# A nanobody against a TUG ubiquitin-like domain-containing protein

The surface covered by this nanobody lay on a TUG ubiquitin-like domain-containing protein from Neoptera. It combined acidic helical segments, neighbouring loops and a hydrophobic stretch near the C-terminus.

Target sequence: MAGSKTIIVLAPNFKRQSVKVSPNTTILQILEEVCKKQDLNPEEYDIKHHNHVLDPSTIVRFSGLPNNAQLEMITSKKIRQESAITLGLQLESGSRPMGDFLPSGW

Starting nanobody: QVQLVETGGGLVQPGGSLRLSCTASGFTLEFYRTTWYRQAPGKQRELVAVIRGLSGGTNYTDSVRGRFTISRDNTKNMVYLQMNSLKPEDTAVYYCNVRIVNSWGQGTQVTVSS

Co-folded model of the target and the binder:
């Protein structure tokens, strides 16, 4: 009711998909709904708005997105690494990003 | 809002079993590769097991292959790590992760000692 919105997503096949959302819907859930309808893998995509890639954990209530906001799916900029995985201690010695360095087959 | 929570650790004797759980909120685990890691005191965090999104293909590090099984229950939005034939060298804090969750949770402690 109050706070309900419609979000428009441009899918990679150039089709626009309407998604009804609630205030607590995450950007990731919007991506998931479009991917279900288009038979796409949400792991391969990010969502952008006005040339800004949105944080997938953002909820609609705090997103600043207007009703009928136009979002676009883009290919995720994941870097595939065939070399060894590097892991770091995140509590005492600092940290290294992990998500970009998975070995082939993982 | 988007998070993963690890549970199920504990103290167990060598040869025992534990089942770890990874519970997701704010997204659907089925779509994504979920990875279990572990970190023993004084050691670097290491890969343990992976379950791929959608197809559910799995892989394991050599030291746990045949003893640990990763699985997913899509109706509960959970991933499990069944750990059998536990050894003292399996003692560690265990973490689950998915690409979109870039911070580490608290993990769940597994202690294997006689």
């Amino acid at each position: 009711m109050a706070g309900s919105k419609t979000i428009i997503v441009l899918a990679p096949n150039f089709k626009r998909q309407s998604v009804k959302v609630s205030p607590n819907t995450t950007i990731l859930q919007i991506l998931e709904e479009v991917c279900k309808k288009q038979d796409l893998n949400p792991e391969e995509y990010d969502i952008k708005h006005h040339n800004h890639v949105l944080d997938p954990s953002t909820i609609v209530r705090f997103s600043g997105l207007p009703n009928n906001a136009q979002l676009e799916m883009i290919t995720s900029k994941k870097i595939r690494q065939e070399s060894a995985i590097t892991l770091g201690l995140q509590l005492e010695s600092g940290s290294r990003p992990m998500g970009d360095f998975l070995p082939s087959g993982w | 809002q988007v998070q993963l929570v690890e549970t199920g650790g504990g103290l167990v004797q060598p040869g025992g079993s534990l089942r770890l759980s990874c519970t997701a909120s704010g997204f659907t685990l089925e779509f994504y590769r979920t990875t279990w890691y572990r970190q023993a005191p004084g050691k670097q965090r290491e890969l343990v097991a992976v379950i791929r999104g959608l197809s559910g293909g799995t892989n394991y590090t050599d030291s746990v292959r045949g003893r640990f099984t990763i699985s997913r229950d899509n109706t509960k939005n959970m991933v499990y790590l069944q750990m059998n034939s536990l050894k003292p060298e399996d003692t560690a804090v265990y973490y689950c992760n998915v690409r979109i969750v870039n911070s580490w949770g608290q993990g769940t402690q597994v202690t294997v000692s006689s």

All structures and outcomes described here were computed, and none was measured experimentally. Numbering runs sequentially along each chain, without an antibody scheme. Each design was built on, and compared with, the best so far, called the baseline.

## T28E

The binder's Thr28, in CDR1, hydrogen-bonded to target Glu32 through both backbone and side chain. With T28E, predicted binding was lower. No reliable pose emerged, but placing one carboxylate beside another probably caused repulsion.

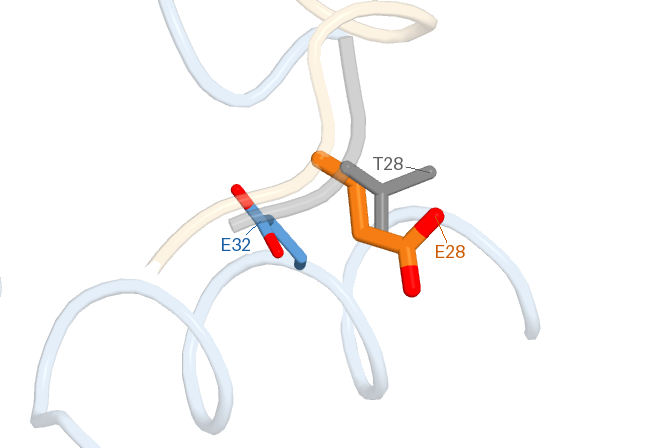
T28E beside target Glu32, with the old side chain gray, the new one orange and target residues blue. These views use one predicted model apiece and draw its polar contacts as dashes; some don't hold up in repeat predictions, and the text doesn't count them.

## G26W/T28R/F31I

In CDR1, the Gly26 backbone hydrogen-bonded to target Thr26, while Thr28 bonded to target Glu32 and Phe31 packed against target Glu32 and Pro42. The computed verdict was detrimental. The binding mode was uncertain, and no single replacement could be blamed.

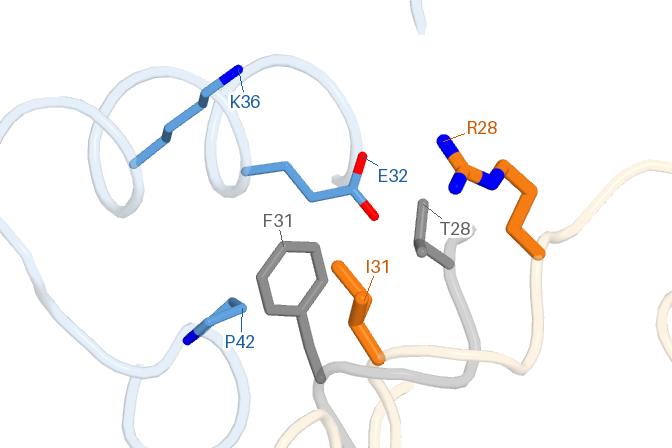
F31I and T28R with target Glu32, Lys36 and Pro42.

## R33T/V50I/R99S

Binder Arg33 (CDR1) and Arg99 (CDR3) hydrogen-bonded to target Glu43, with Arg99 also close to target Lys78. Arg33 lay against the target's Leu102 and Trp106, and Val50 (CDR2) against that same tryptophan. This variant was dropped, being predicted to bind far worse. It had no dependable pose; shortening Arg33 may have uncoupled the acidic and hydrophobic patches.

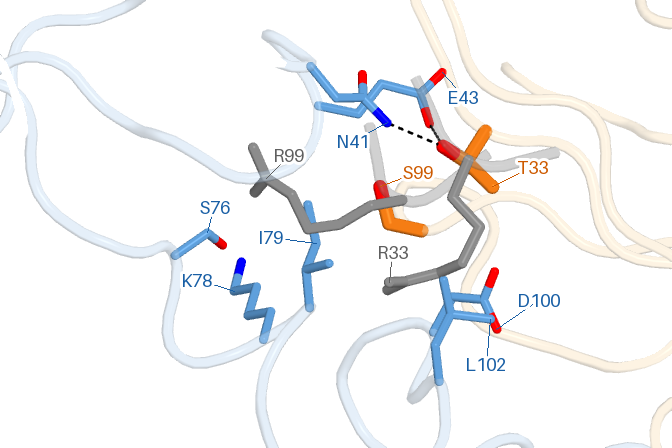
R99S and R33T with target Asn41, Glu43, Lys78 and Leu102 among the surrounding residues.

## F31I/L54P

Binder Phe31 rested on target Glu32 and Pro42, and Leu54 of CDR2 on target Asn41. The modelled grip loosened sharply, leaving no trustworthy pose. Either the missing ring or a proline-constrained loop could have been responsible.

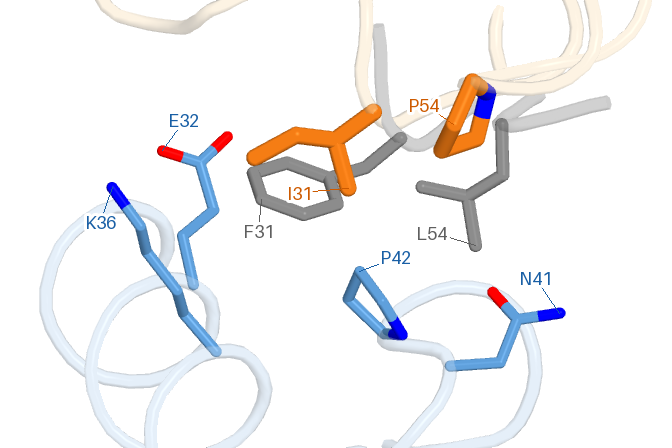
F31I and L54P with target Glu32, Lys36, Asn41 and Pro42.

## R52W

Arg52 in CDR2 hydrogen-bonded to the backbone of target Gly105 and Trp106 and packed against the latter. For R52W, expected binding fell. The model could not place the variant securely, but a rigid indole probably could not reproduce arginine's reach and spread of hydrogen-bond donors.

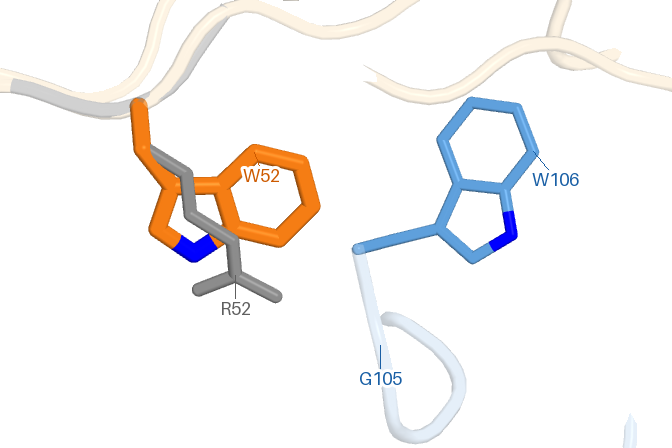
R52W overlaid on the baseline pose, with target Gly105 and Trp106.

## Y32L/N59I

Tyr32 of CDR1 packed among target Leu28, Glu32, Pro42 and Glu43 and hydrogen-bonded to that Glu32. Asn59 of CDR2 bonded to the target's Gly105 backbone and touched its Trp106. The prediction was strongly detrimental. No convincing complex formed in the model, perhaps because neither aliphatic side chain could make hydrogen bonds.

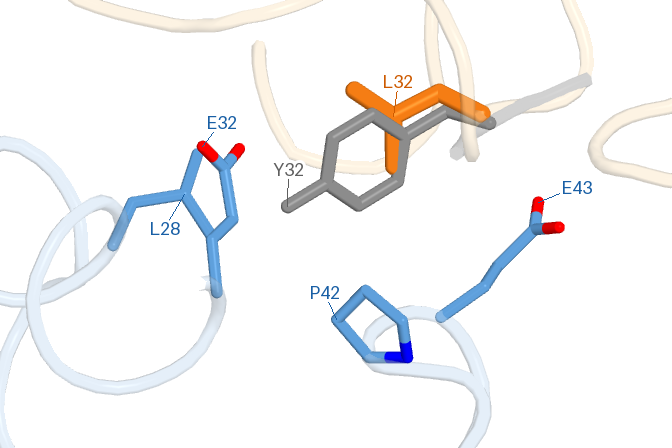
Y32L superimposed on the baseline pose, with target Leu28, Glu32, Pro42 and Glu43.

## T28K/R99T

Binder Thr28 hydrogen-bonded to target Glu32, while binder Arg99 bonded to the target's Glu43 backbone but sat near its positively charged Lys78. The variant was predicted to bind better and became the baseline.

The pose shifted. Binder Lys28 kept the backbone bond to target Glu32 and packed against it, while binder Thr99 only grazed target Lys78. Relief of like-charge repulsion was a plausible reason, although this design did not separate the replacements.

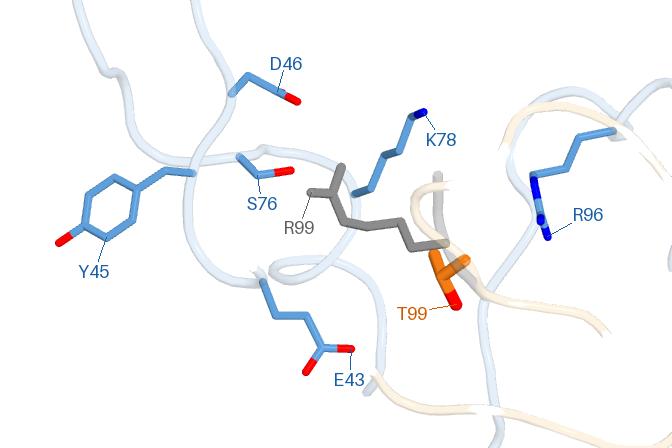
R99T with nearby target residues, including Glu43, Tyr45, Asp46 and Lys78.

## R33Y/N59W/S103Y

Binder Arg33 now formed a salt bridge with target Glu82 alongside its earlier contacts. Binder Asn59 bonded to the target's Gly105 backbone, and Ser103 in CDR3 had no lasting contact. The computed grip weakened greatly. Without a credible pose, lost polar interactions and aromatic crowding both remained possible causes.

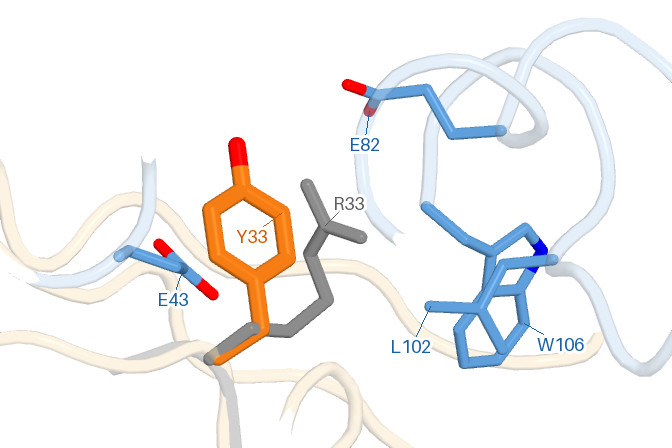
R33Y overlaid on the baseline pose, with target Glu43, Glu82, Leu102 and Trp106.

## F31Y

The binder's Phe31 ring lay against target Glu32 and Pro42. With F31Y, predicted binding was higher, and this design became the baseline.

Tyrosine kept the same packing, while binder Lys28 came near the like-charged target Lys36. These contacts did not explain the gain, though a hydroxylated ring may have suited the polar surroundings.

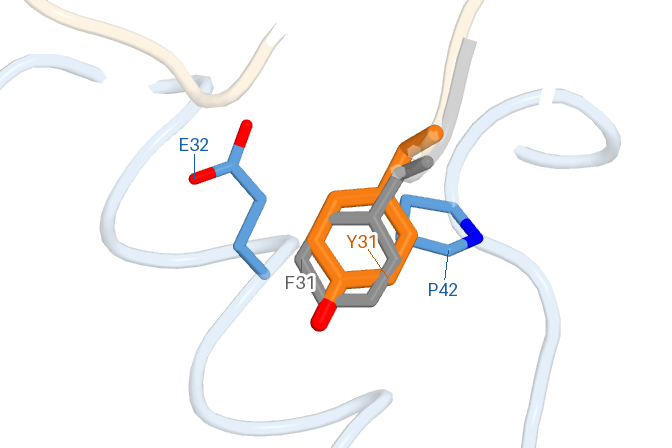
F31Y with target Glu32 and Pro42.

## F27I/Y32E/V50T

Binder Phe27, in CDR1, packed against target Leu28. Binder Tyr32 occupied its site between that leucine and target Glu32, Pro42 and Glu43, and binder Val50 touched target Trp106. The modelled effect was severely detrimental, and the pose unresolved. A carboxylate between target glutamates was a likely liability, though reduced hydrophobic packing could also have contributed.

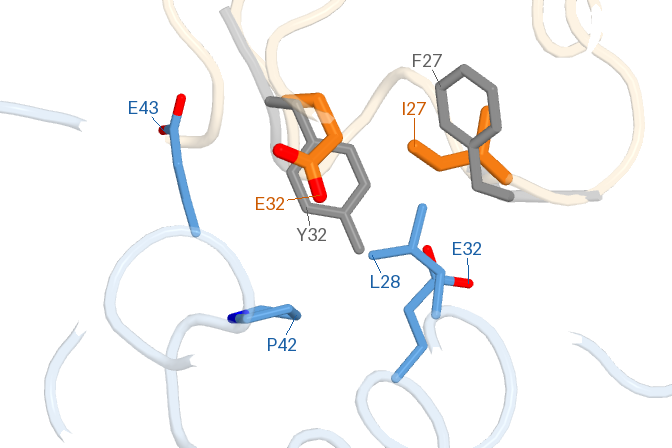
Y32E and F27I laid onto the baseline pose, with target Leu28, Glu32, Pro42 and Glu43.

## S103Q

Binder Ser103 made no persistent contact with the target. The S103Q variant brought neither gain nor loss in predicted binding, so the baseline stood. Glutamine also found no stable partner, although the pose shifted and binder Ile100 lost a backbone hydrogen bond to target Lys78. The position apparently contributed little directly.

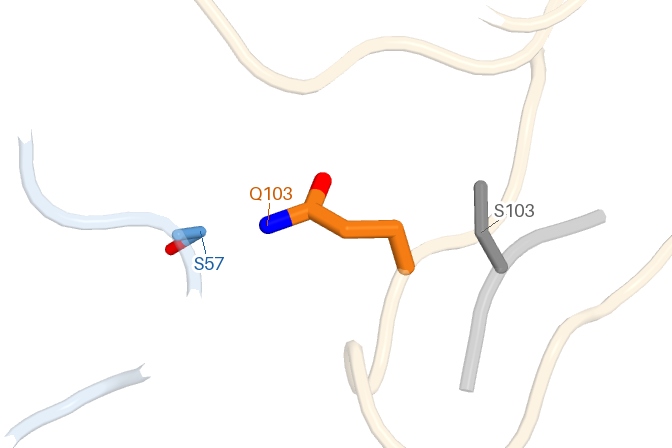
S103Q with target Ser57.

## T99R

Binder Thr99 had no steady partner on the target. With arginine restored, the modelled grip loosened sharply and no reliable pose remained. This isolated reversal supported a role for R99T in the earlier gain, probably through removing bulk or positive charge near target Lys78.

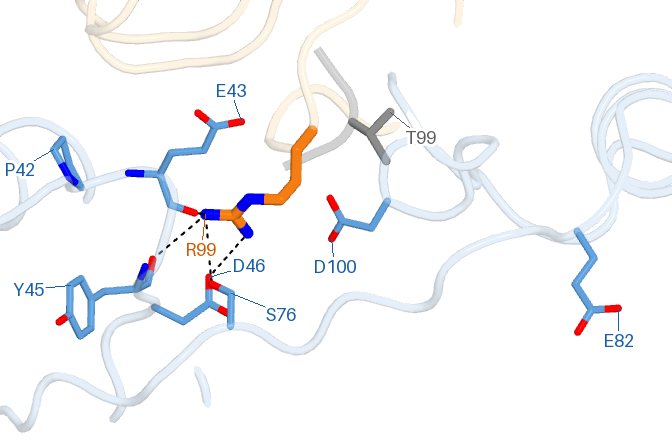
T99R with surrounding target residues, including Glu43, Tyr45, Asp46 and Glu82.

## Y31L/G53L/N59S

Binder Tyr31 packed on target Glu32 and Pro42. In CDR2, Gly53 brushed target Glu43 and Asn59 bonded to the target's Gly105 backbone. Predicted binding was much lower. The placement was uncertain, so ring loss, crowding at the former glycine and serine's shorter reach could not be distinguished.

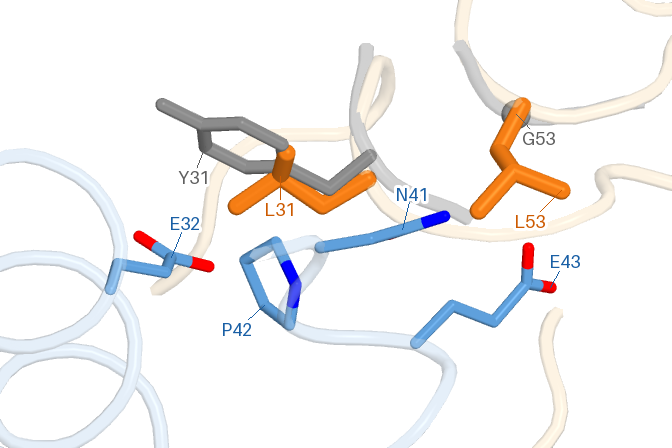
Y31L and G53L superimposed on the baseline pose, with target Glu32, Asn41, Pro42 and Glu43.

## Y31H/T99K

Binder Tyr31 covered target Glu32 and Pro42, whereas binder Thr99 lacked a regular contact. The computed verdict was strongly detrimental, with no dependable pose. Lysine may have repeated the problem of a long cation at binder position 99, leaving histidine's own effect unknown.

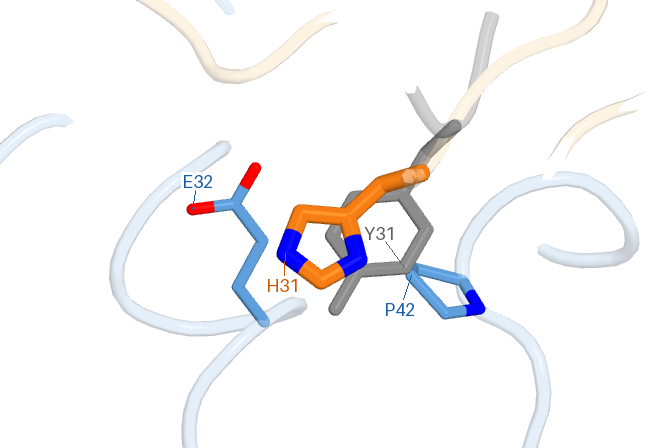
Y31H with target Glu32 and Pro42.

## Y31G/Y32E/G53N

Binder Tyr31 and Tyr32 both packed against target Glu32 and Pro42, with Tyr32 also reaching target Leu28 and Glu43. Binder Gly53 lightly touched that Glu43. The variant was expected to bind far worse and was discarded. Its pose was undetermined, but removing both rings and adding negative charge probably suited this acidic patch poorly.

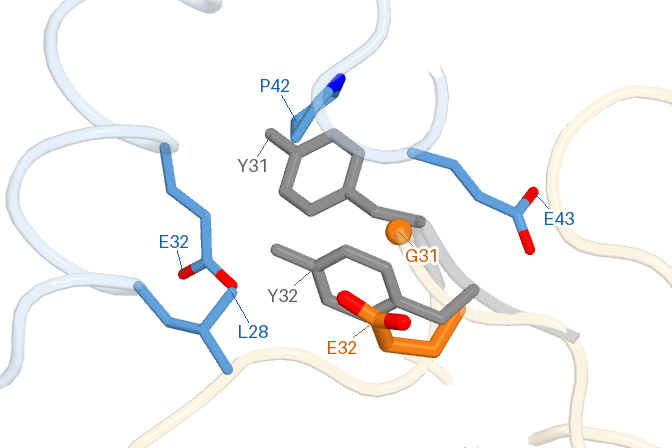
Y32E and Y31G overlaid on the baseline pose, with target Leu28, Glu32, Pro42 and Glu43.

## K28T/T35L/I100N

Binder Lys28 contacted target Glu32 but lay near target Lys36, and Thr35 in CDR1 had no stable contact. Ile100 in CDR3 packed on target Glu43 and bonded through its backbone to target Lys78. The predicted grip tightened, making this the baseline.

Binder Thr28 regained its side-chain bond to target Glu32, and binder Leu35 reached target Leu102. Binder Asn100 packed on target Glu43 and hydrogen-bonded to its backbone, while binder Asn102 gained a backbone bond to target Ser57. The binder's Arg33 lost its salt bridge to target Glu82, and its Leu54 left target Asn41. The added packing and hydrogen bonds presumably outweighed these losses, but no replacement could be credited alone.

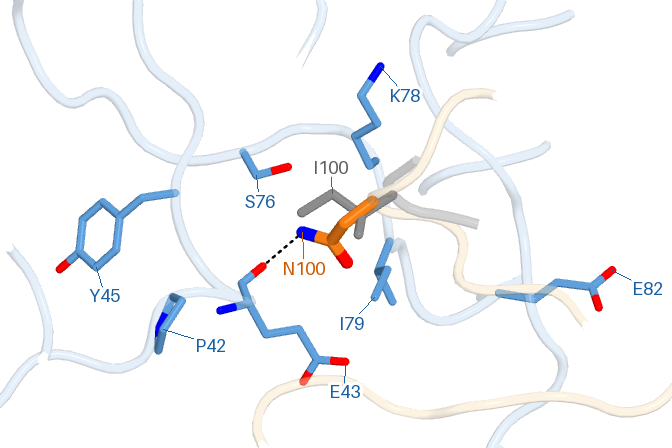
I100N with neighbouring target residues, including Pro42, Glu43, Tyr45 and Lys78.

## What the target wanted

The best design carried F31Y/T35L/R99T/I100N relative to the start. It was predicted to bind far better, with a confidently modelled interface.

Final nanobody: QVQLVETGGGLVQPGGSLRLSCTASGFTLEYYRTLWYRQAPGKQRELVAVIRGLSGGTNYTDSVRGRFTISRDNTKNMVYLQMNSLKPEDTAVYYCNVTNVNSWGQGTQVTVSS

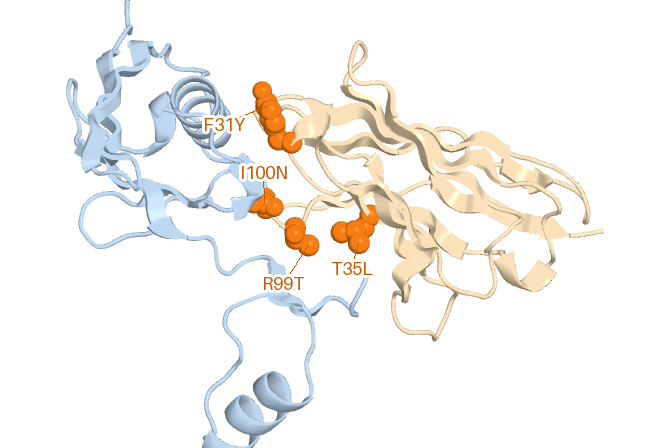
The final complex, with the target pale blue, the binder pale orange and side chains differing from the start as orange spheres.

At the target's helical patch of Leu28, Glu32, Pro42 and Glu43, the predictions favored aromatic packing with polar groups attached. The binder supplied Phe27, Tyr31 and Tyr32, with Thr28 hydrogen-bonding to target Glu32. Target Glu43 took a salt bridge from binder Arg33 and a hydrogen bond from binder Asn100.

Against target Leu102, Pro103 and Trp106, the favored design presented hydrophobic Leu35, Val50 and framework Leu47. Its hydrogen-bond donors Arg52 and Asn59 engaged the target's Gly105 backbone.

The predictions argued against glutamate at binder position 28, tryptophan at 52 and a long cation at 99, where threonine was preferred. Designs that gave up Tyr32, Arg33 or Asn59, or the six-membered ring at 31, also fared worse, although these were always changed alongside other binder residues.